Variants of a minibinder against a bacterial hydrogenase iron-sulfur subunit

Our target is a bacterial hydrogenase iron-sulfur subunit, or possibly one domain of it: MSEFEPKIILFYCQFCPDKGINSACSADFRMPSNIKRIRIPCAGSVDILHLMHALEAGADGAFVLACMEGDCHNETGNVKAQKRVDYVKKLLEDLGLEPDRVGIYYLNSSQGPGLKNIAKEILDKIKELGPSPLAVSEAA

Our starting binder has 64 residues: NRLAEIMARMILKKFLRSKKPEFIIRFRGKSGPHYVVFSRKEKSIERFYRRAVRAIEDWLKDLQ

Structure prediction before any mutation:
């Protein structure tokens, strides 16, 4: 029987987070293959439908990686993303699903907490929650 | 409504994997609660899906 391998979708901003990802890879960090990265123009481009569809399709978690407040090239994109993530958390609770299957993280251009720590936190969180009840049966 | 369809499919998957004989989900709206209620006595998955979509659409209109 296969060990649980989380399926994680990570929407990331092409500016600060993309720069942080590239810097981490140069320092011999590799993003786990469990995390499927989707590059977006800004965190504000992620709407409720993107997050909900990722989970409906069977992802165990769907996350947003945004610029720090004040660093956003679209000024309010990260604020919009935070509000949308909060709303999706409420929708998940209404559906009887763990709200922590969706979330938002911030990575500044000056290499704050670091991508490695964010990836570890995401993986640990999903491993603790376990497979999505919506995942395709092959995850058994 | 795309959101309602996505949510209806999520509820359907959760219900089909549940062993409960009845499944009730309550959505809080400004005018009061909205319900999606399902029973294993229901023979039509299509009827279940349509009922769920309609209930969620009504709730979404009552939310904003």
């Amino acid at each position: 029987m296969s060990e649980f391998e989380p399926k994680i979708i990570l929407f990331y901003c092409q500016f600060c987070p993309d720069k942080g990802i590239n810097s981490a890879c140069s320092a011999d960090f590799r993003m786990p293959s469990n995390i499927k990265r989707i590059r977006i123009p800004c965190a504000g481009s992620v709407d409720i439908l993107h997050l909900m569809h990722a989970l409906e399709a069977g992802a165990d978690g769907a996350f947003v990686l945004a610029c720090m407040e004040g660093d956003c090239h679209n000024e309010t994109g990260n604020v919009k993303a935070q509000k949308r993530v909060d709303y999706v958390k409420k929708l998940l609770e209404d559906l009887g699903l763990e709200p922590d299957r969706v979330g938002i993280y911030y990575l500044n251009s000056s290499q704050g907490p670091g991508l490695k720590n964010i990836a570890k936190e995401i993986l640990d969180k999903i491993k603790e929650l376990g497979p999505s009840p919506l995942a395709v049966s092959e995850a058994a | 409504n795309r959101l309602a369809e996505i949510m209806a499919r999520m509820i359907l998957k959760k219900f089909l994997r549940s062993k409960k004989p009845e499944f009730i989900i309550r959505f809080r709206g400004k005018s009061g609660p909205h319900y999606v209620v399902f029973s294993r006595k229901e023979k039509s998955i299509e009827r279940f899906y349509r009922r769920a979509v309609r209930a969620i659409e009504d709730w979404l209109k009552d939310l904003q």

The site is a helical surface where the target's hydrophobic L49, M52, L91 and L95 are flanked by its acidic E56 and D94, with loops carrying L97, P133 and L134 alongside. The binder lays its first helix across this surface, supported by its first strand and second helix. Every structure and outcome here is computed rather than measured.

1. We begin with K to M at position 14, in the first helix, where lysine hydrogen-bonds to the backbone of target L95 and G96. Compared with the start, this mutation is predicted to enhance affinity greatly. Methionine rests against target L97, P133 and L134, suggesting that these loops reward hydrophobic cover over polar bonds. This variant becomes the current lead.

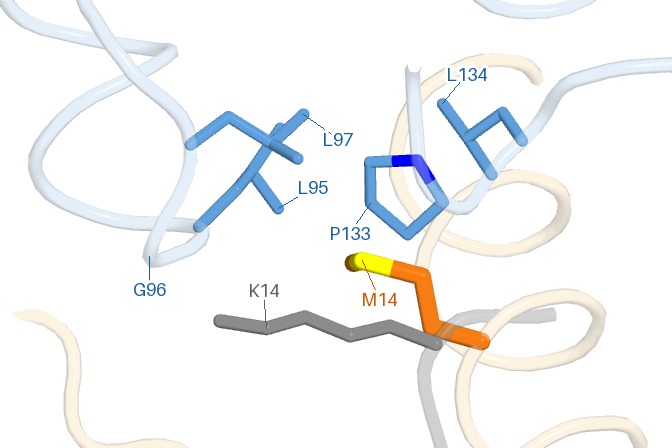
K to M at position 14, with the old side chain gray, the new one orange, and target L95, G96, L97, P133 and L134 blue. Here and below, any dashes link polar atoms that lie close in one sampled model; the text counts only contacts that most of the models share.

2. In the second helix, we pair I to L at position 45 with W to Y at position 59. The isoleucine has no consistent target partner, and the tryptophan touches target L91. The pair likely favors complex formation, and both mutations join the current lead. Tyrosine keeps L91 and hydrogen-bonds to target D94, while L45 stays off the interface. Binder R28 gains a backbone hydrogen bond and a salt bridge to D94, and binder L63 meets target Y87. Tyrosine is the plausible contributor, though it is not tested alone.

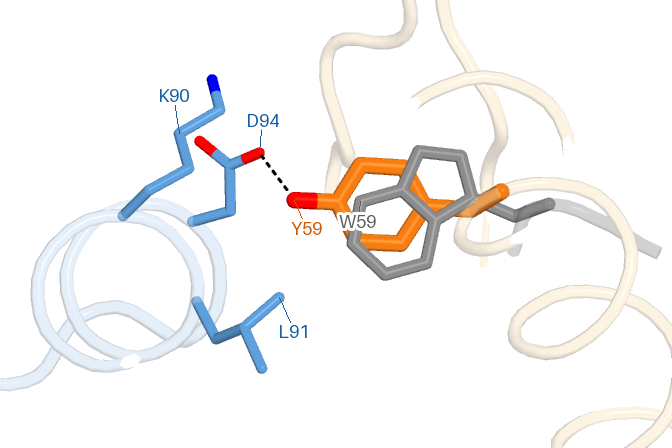
W to Y at position 59, beside target K90, L91 and D94.

3. Next is M to K at position 10, where the first helix nestles among target M52, E56, L95 and L134. Here the mutation sharply lowers predicted binding. The variant cannot be placed reliably, so its contacts are unknown, but burying a charge in so greasy a pocket is probably costly.

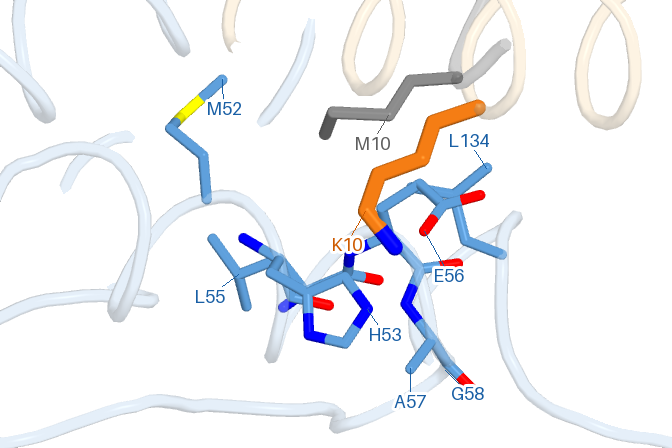
M to K at position 10, overlaid on the earlier design's pose, near target M52, L55, E56 and L134.

4. On the first strand we try R to D at position 26, where arginine only grazes target D94. The thing to know about this mutation is that it weakens the modelled interaction. Aspartate grazes D94 too, so repulsion between like charges is a reasonable guess.

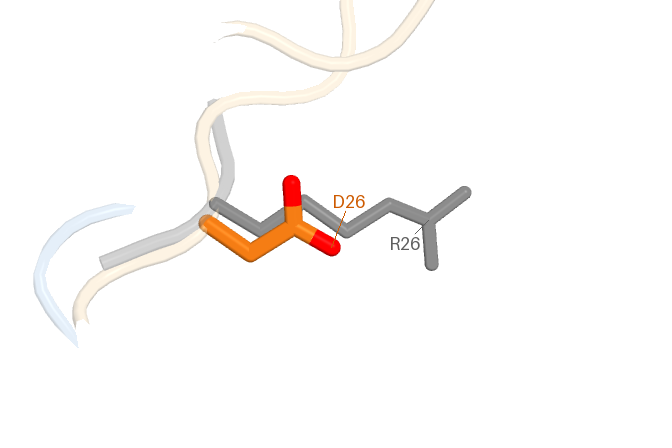
R to D at position 26, with no target residue close enough to draw.

5. Now take M to Y at position 7 with F to I at position 27. The methionine, in the first helix, covers target M52, L91 and L95, and the strand's phenylalanine lies against target D94 and L95. With these included, the binder is expected to underperform the current lead. Tyrosine keeps methionine's partners and hydrogen-bonds to the L91 and L95 backbone, but isoleucine makes no lasting contact, and binder R28 loses its backbone bond to D94. A loosened strand may outweigh the gains.

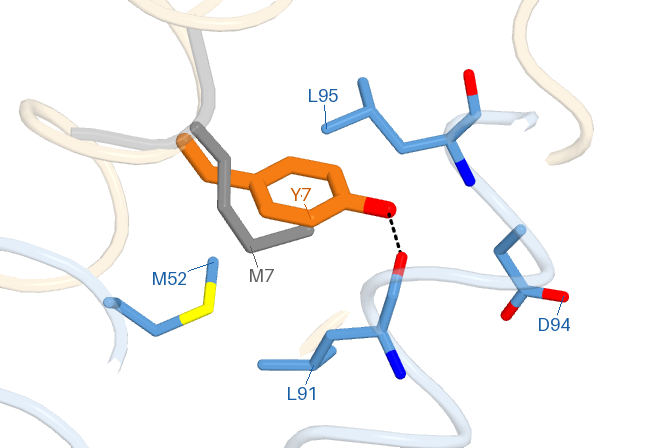
M to Y at position 7, beside target M52, L91, D94 and L95.

6. Binder R9 forms a salt bridge with target E56, next to M10 in its pocket. We try R to N at position 9 and M to W at position 10; binding drops steeply, per model. Asparagine hardly reaches E56. Tryptophan adds target L55, L92 and L97, but binder I6, K13 and M14 each lose contact with a target partner. Crowding and the missing salt bridge could both contribute.

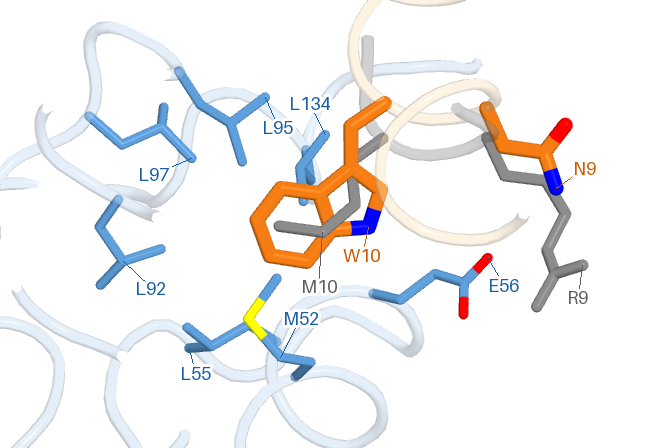
R to N at position 9 and M to W at position 10, near target M52, E56, L95 and L134.

7. Consider F to H at position 27, where phenylalanine touches target D94 and L95. Compared with the current lead, this is predicted to reduce affinity. Histidine retains only D94, and binder R28 loses its backbone bond and salt bridge to that residue. The more polar ring may support the neighboring arginine poorly.

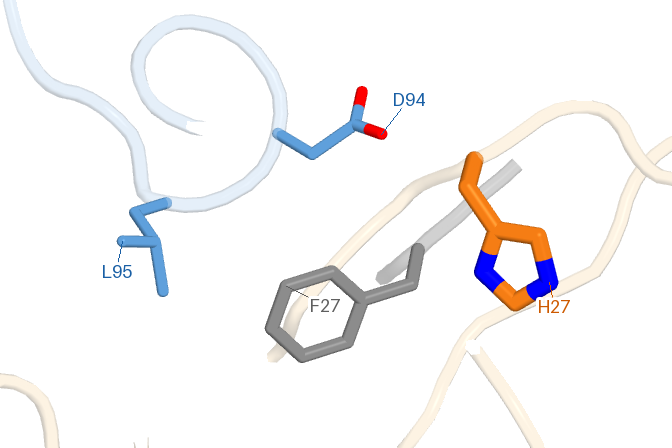
F to H at position 27, beside target D94 and L95.

8. Early in the first helix, we combine L to I at position 3 and I to F at position 6. Binder L3 spans target I48, L49, M52 and L91, while I6 meets target M52, H53 and E56. The pair likely disfavors complex formation. F6 adds L49, but I3 keeps only I48 and L49. Binder M7 and M10 also leave M52, and R28 loses its backbone bond to target D94. The altered shapes may seat the helix less snugly.

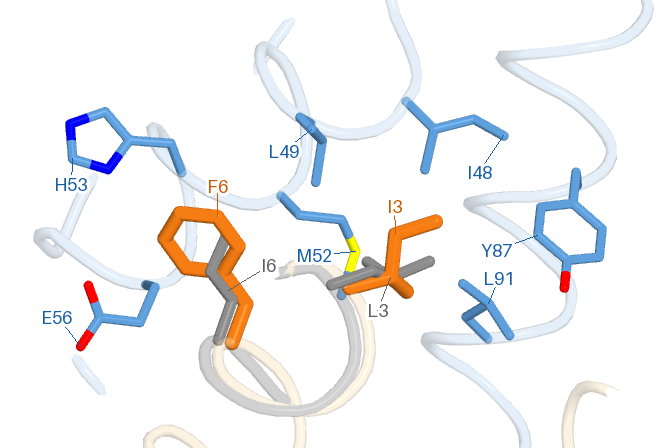
L to I at position 3 and I to F at position 6, near target I48, L49, M52, H53 and L91.

9. At the other end comes L to F at position 63, where leucine leans on target Y87. Here the mutation lowers computed binding. The ring also reaches target K90 and L91, while binder F27 slips off target L95. The added bulk perhaps disturbs nearby packing.

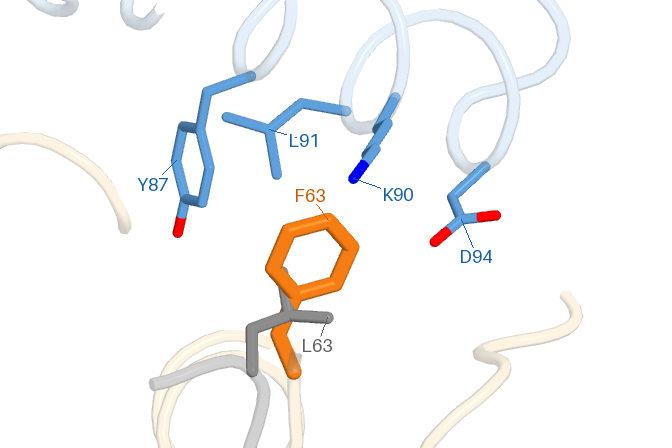
L to F at position 63, beside target Y87, K90, L91 and D94.

10. We pair M to R at position 14 with L to D at position 60. The methionine covers target L97, P133 and L134, and the leucine, in the second helix, skims target Y87 and L91. The thing to know is that together they greatly weaken the predicted interaction. Arginine bonds to the target's L95 backbone but loses P133, and aspartate only skims Y87. Binder F27 leaves target D94 and L95, although R28 finds target K90 and E93. Either new charge could be poorly suited to its hydrophobic surroundings.

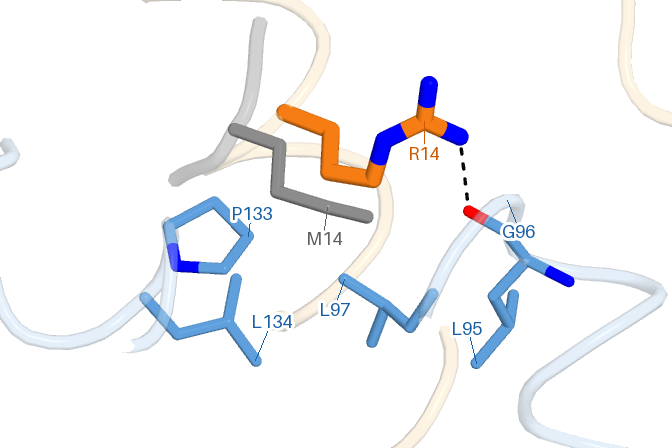
M to R at position 14, beside target L95, G96, L97, P133 and L134.

11. Next come I to M at position 11 and R to K at position 26. The isoleucine touches target L95, and the arginine brushes target D94. With both included, the binder is expected to track the current lead closely. The replacements keep those contacts and similar chemistry, which probably explains the tie. Neither is carried forward.

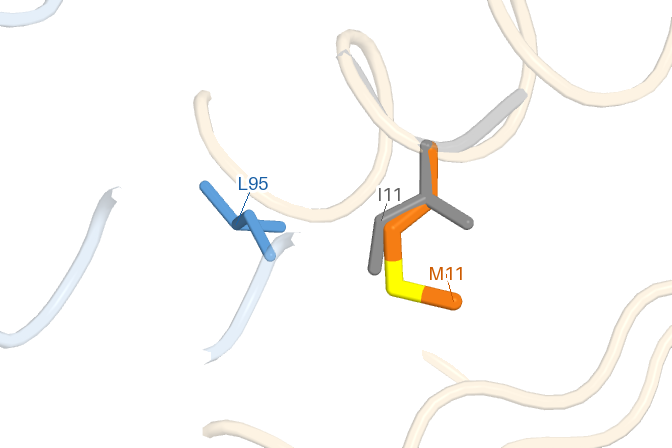
I to M at position 11, beside target L95.

12. Binder K13 holds target E56 by a salt bridge and a backbone bond and touches target L134, while binder L60 skims target Y87 and L91. We try K to R at position 13 and L to I at position 60; binding holds about steady, per model. Arginine trades the salt bridge for a bond to the L134 backbone, perhaps an even exchange, and isoleucine skims only Y87. The current lead stays.

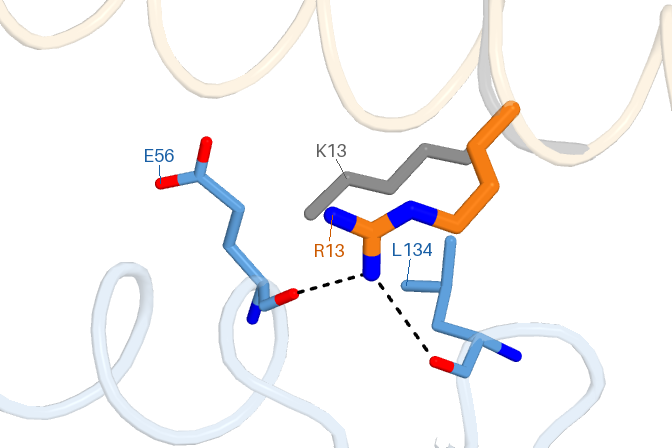
K to R at position 13, beside target E56 and L134.

13. Now take L to V at position 3 and F to W at position 27. The leucine spans target I48, L49, M52 and L91, and the phenylalanine meets target D94 and L95. Against the current lead, the pair is predicted to reduce affinity. Valine keeps only L49. Tryptophan bonds to the D94 backbone but leaves L95, while binder R28 loses its bonds to D94 and Y59 comes off L91. Valine may be too short, tryptophan too bulky, or both.

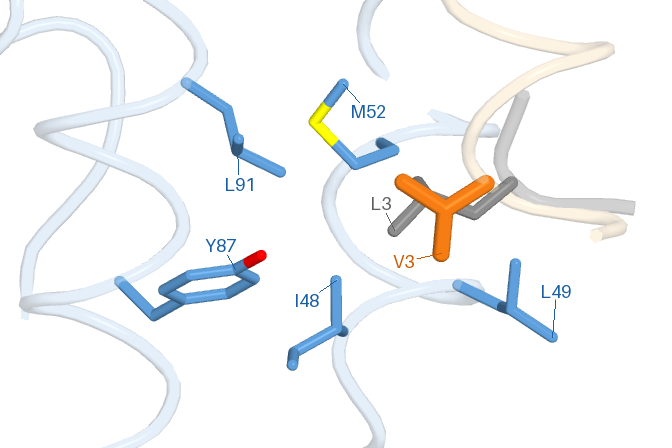
L to V at position 3, near target I48, L49, M52, Y87 and L91.

14. We look at R to K at position 26 alone, where arginine just brushes target D94. This likely leaves complex formation essentially unaffected. Lysine makes the same marginal contact, so either positive side chain seems to serve. We keep arginine.

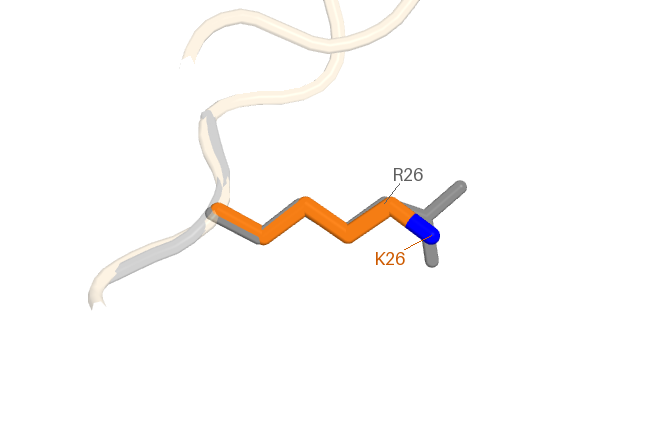
R to K at position 26, with no target residue near enough to show.

15. Then comes Y to R at position 59, where tyrosine rests on target L91 and hydrogen-bonds to target D94. Here the mutation lowers modelled binding. Arginine forms a salt bridge with D94 but gives up L91, and binder F27 loses target L95. The charge pair apparently cannot replace the aromatic packing.

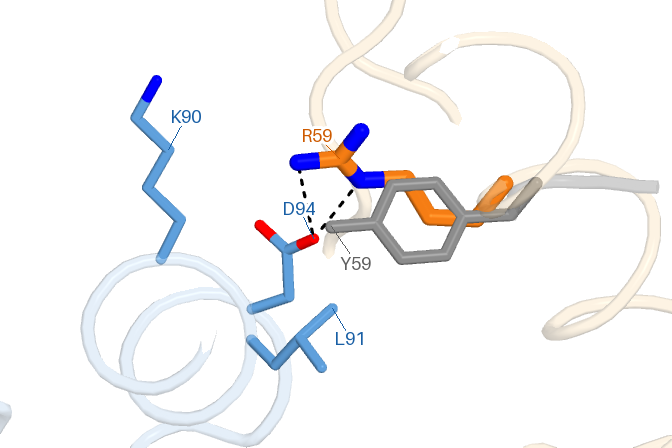
Y to R at position 59, beside target K90, L91 and D94.

16. On the strand we try I to T at position 25, where isoleucine lightly touches target D94 and L95. The thing to know about this mutation is that it strengthens the predicted interaction. Threonine touches the same residues just as lightly, so the contacts do not explain the gain. It joins the current lead.

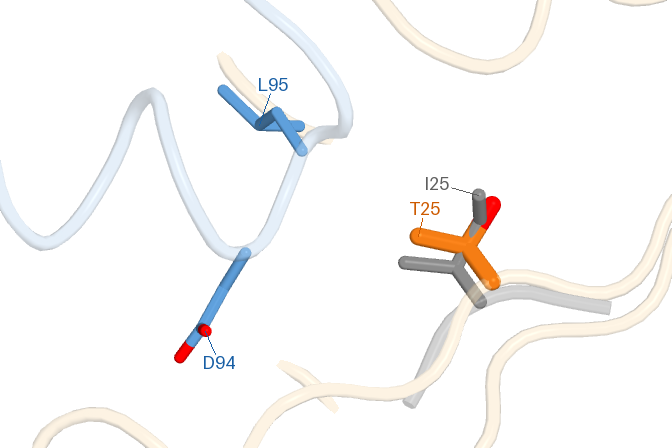
I to T at position 25, near target D94 and L95.

17. We combine F to L at position 27 and F to Q at position 48. Binder F27 lies against target D94 and L95, while F48, in the second helix, has no regular target contact. With both included, the binder is expected to outbind the current lead, and both are kept. Leucine retains only D94, and glutamine stays off the interface. Binder I6 gains contact with target H53, while K13 loses its salt bridge to target E56 and M14 leaves target P133. These shifts offer no clear explanation, and neither mutation can take sole credit.

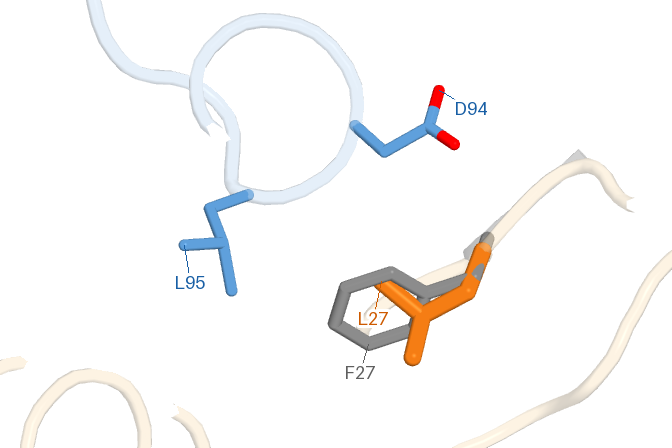
F to L at position 27, beside target D94 and L95.

That last variant is the best overall, with a confidently modelled interface and far better predicted binding than the start. It carries M14, T25, L27, L45, Q48 and Y59: NRLAEIMARMILKMFLRSKKPEFITRLRGKSGPHYVVFSRKEKSLERQYRRAVRAIEDYLKDLQ

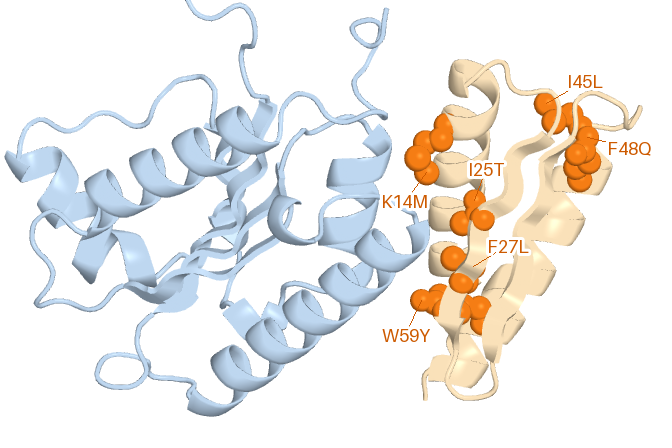
The final complex, with the target pale blue, the binder pale orange, and side chains that differ from the start as orange spheres.

So what does this target want? The predictions favor a hydrophobic face on the binder's first helix, with L3, I6, M7, M10 and I11 covering the patch around target M52, L91 and L95. Along its edge, binder R9, K13 and R17 supply polar bonds to target E56 and the loop around L134. Methionine is strongly favored over lysine at binder position 14, although it shows no steady contact in the final model.

Around target D94, the predictions favor tyrosine at binder position 59, threonine at 25 and a positive charge at 26, with leucine at 63 against target Y87. Position 27 accepts phenylalanine or leucine, which both preserve binder R28's backbone bond to D94.

The predictions argue against lysine at binder position 10, aspartate at 26, histidine at 27, arginine at 59 and phenylalanine at 63. Less certainly, because the mutations come in pairs, they disfavor beta-branched residues at 3, large rings at 6, 7 and 10, and new charges at 14 and 60.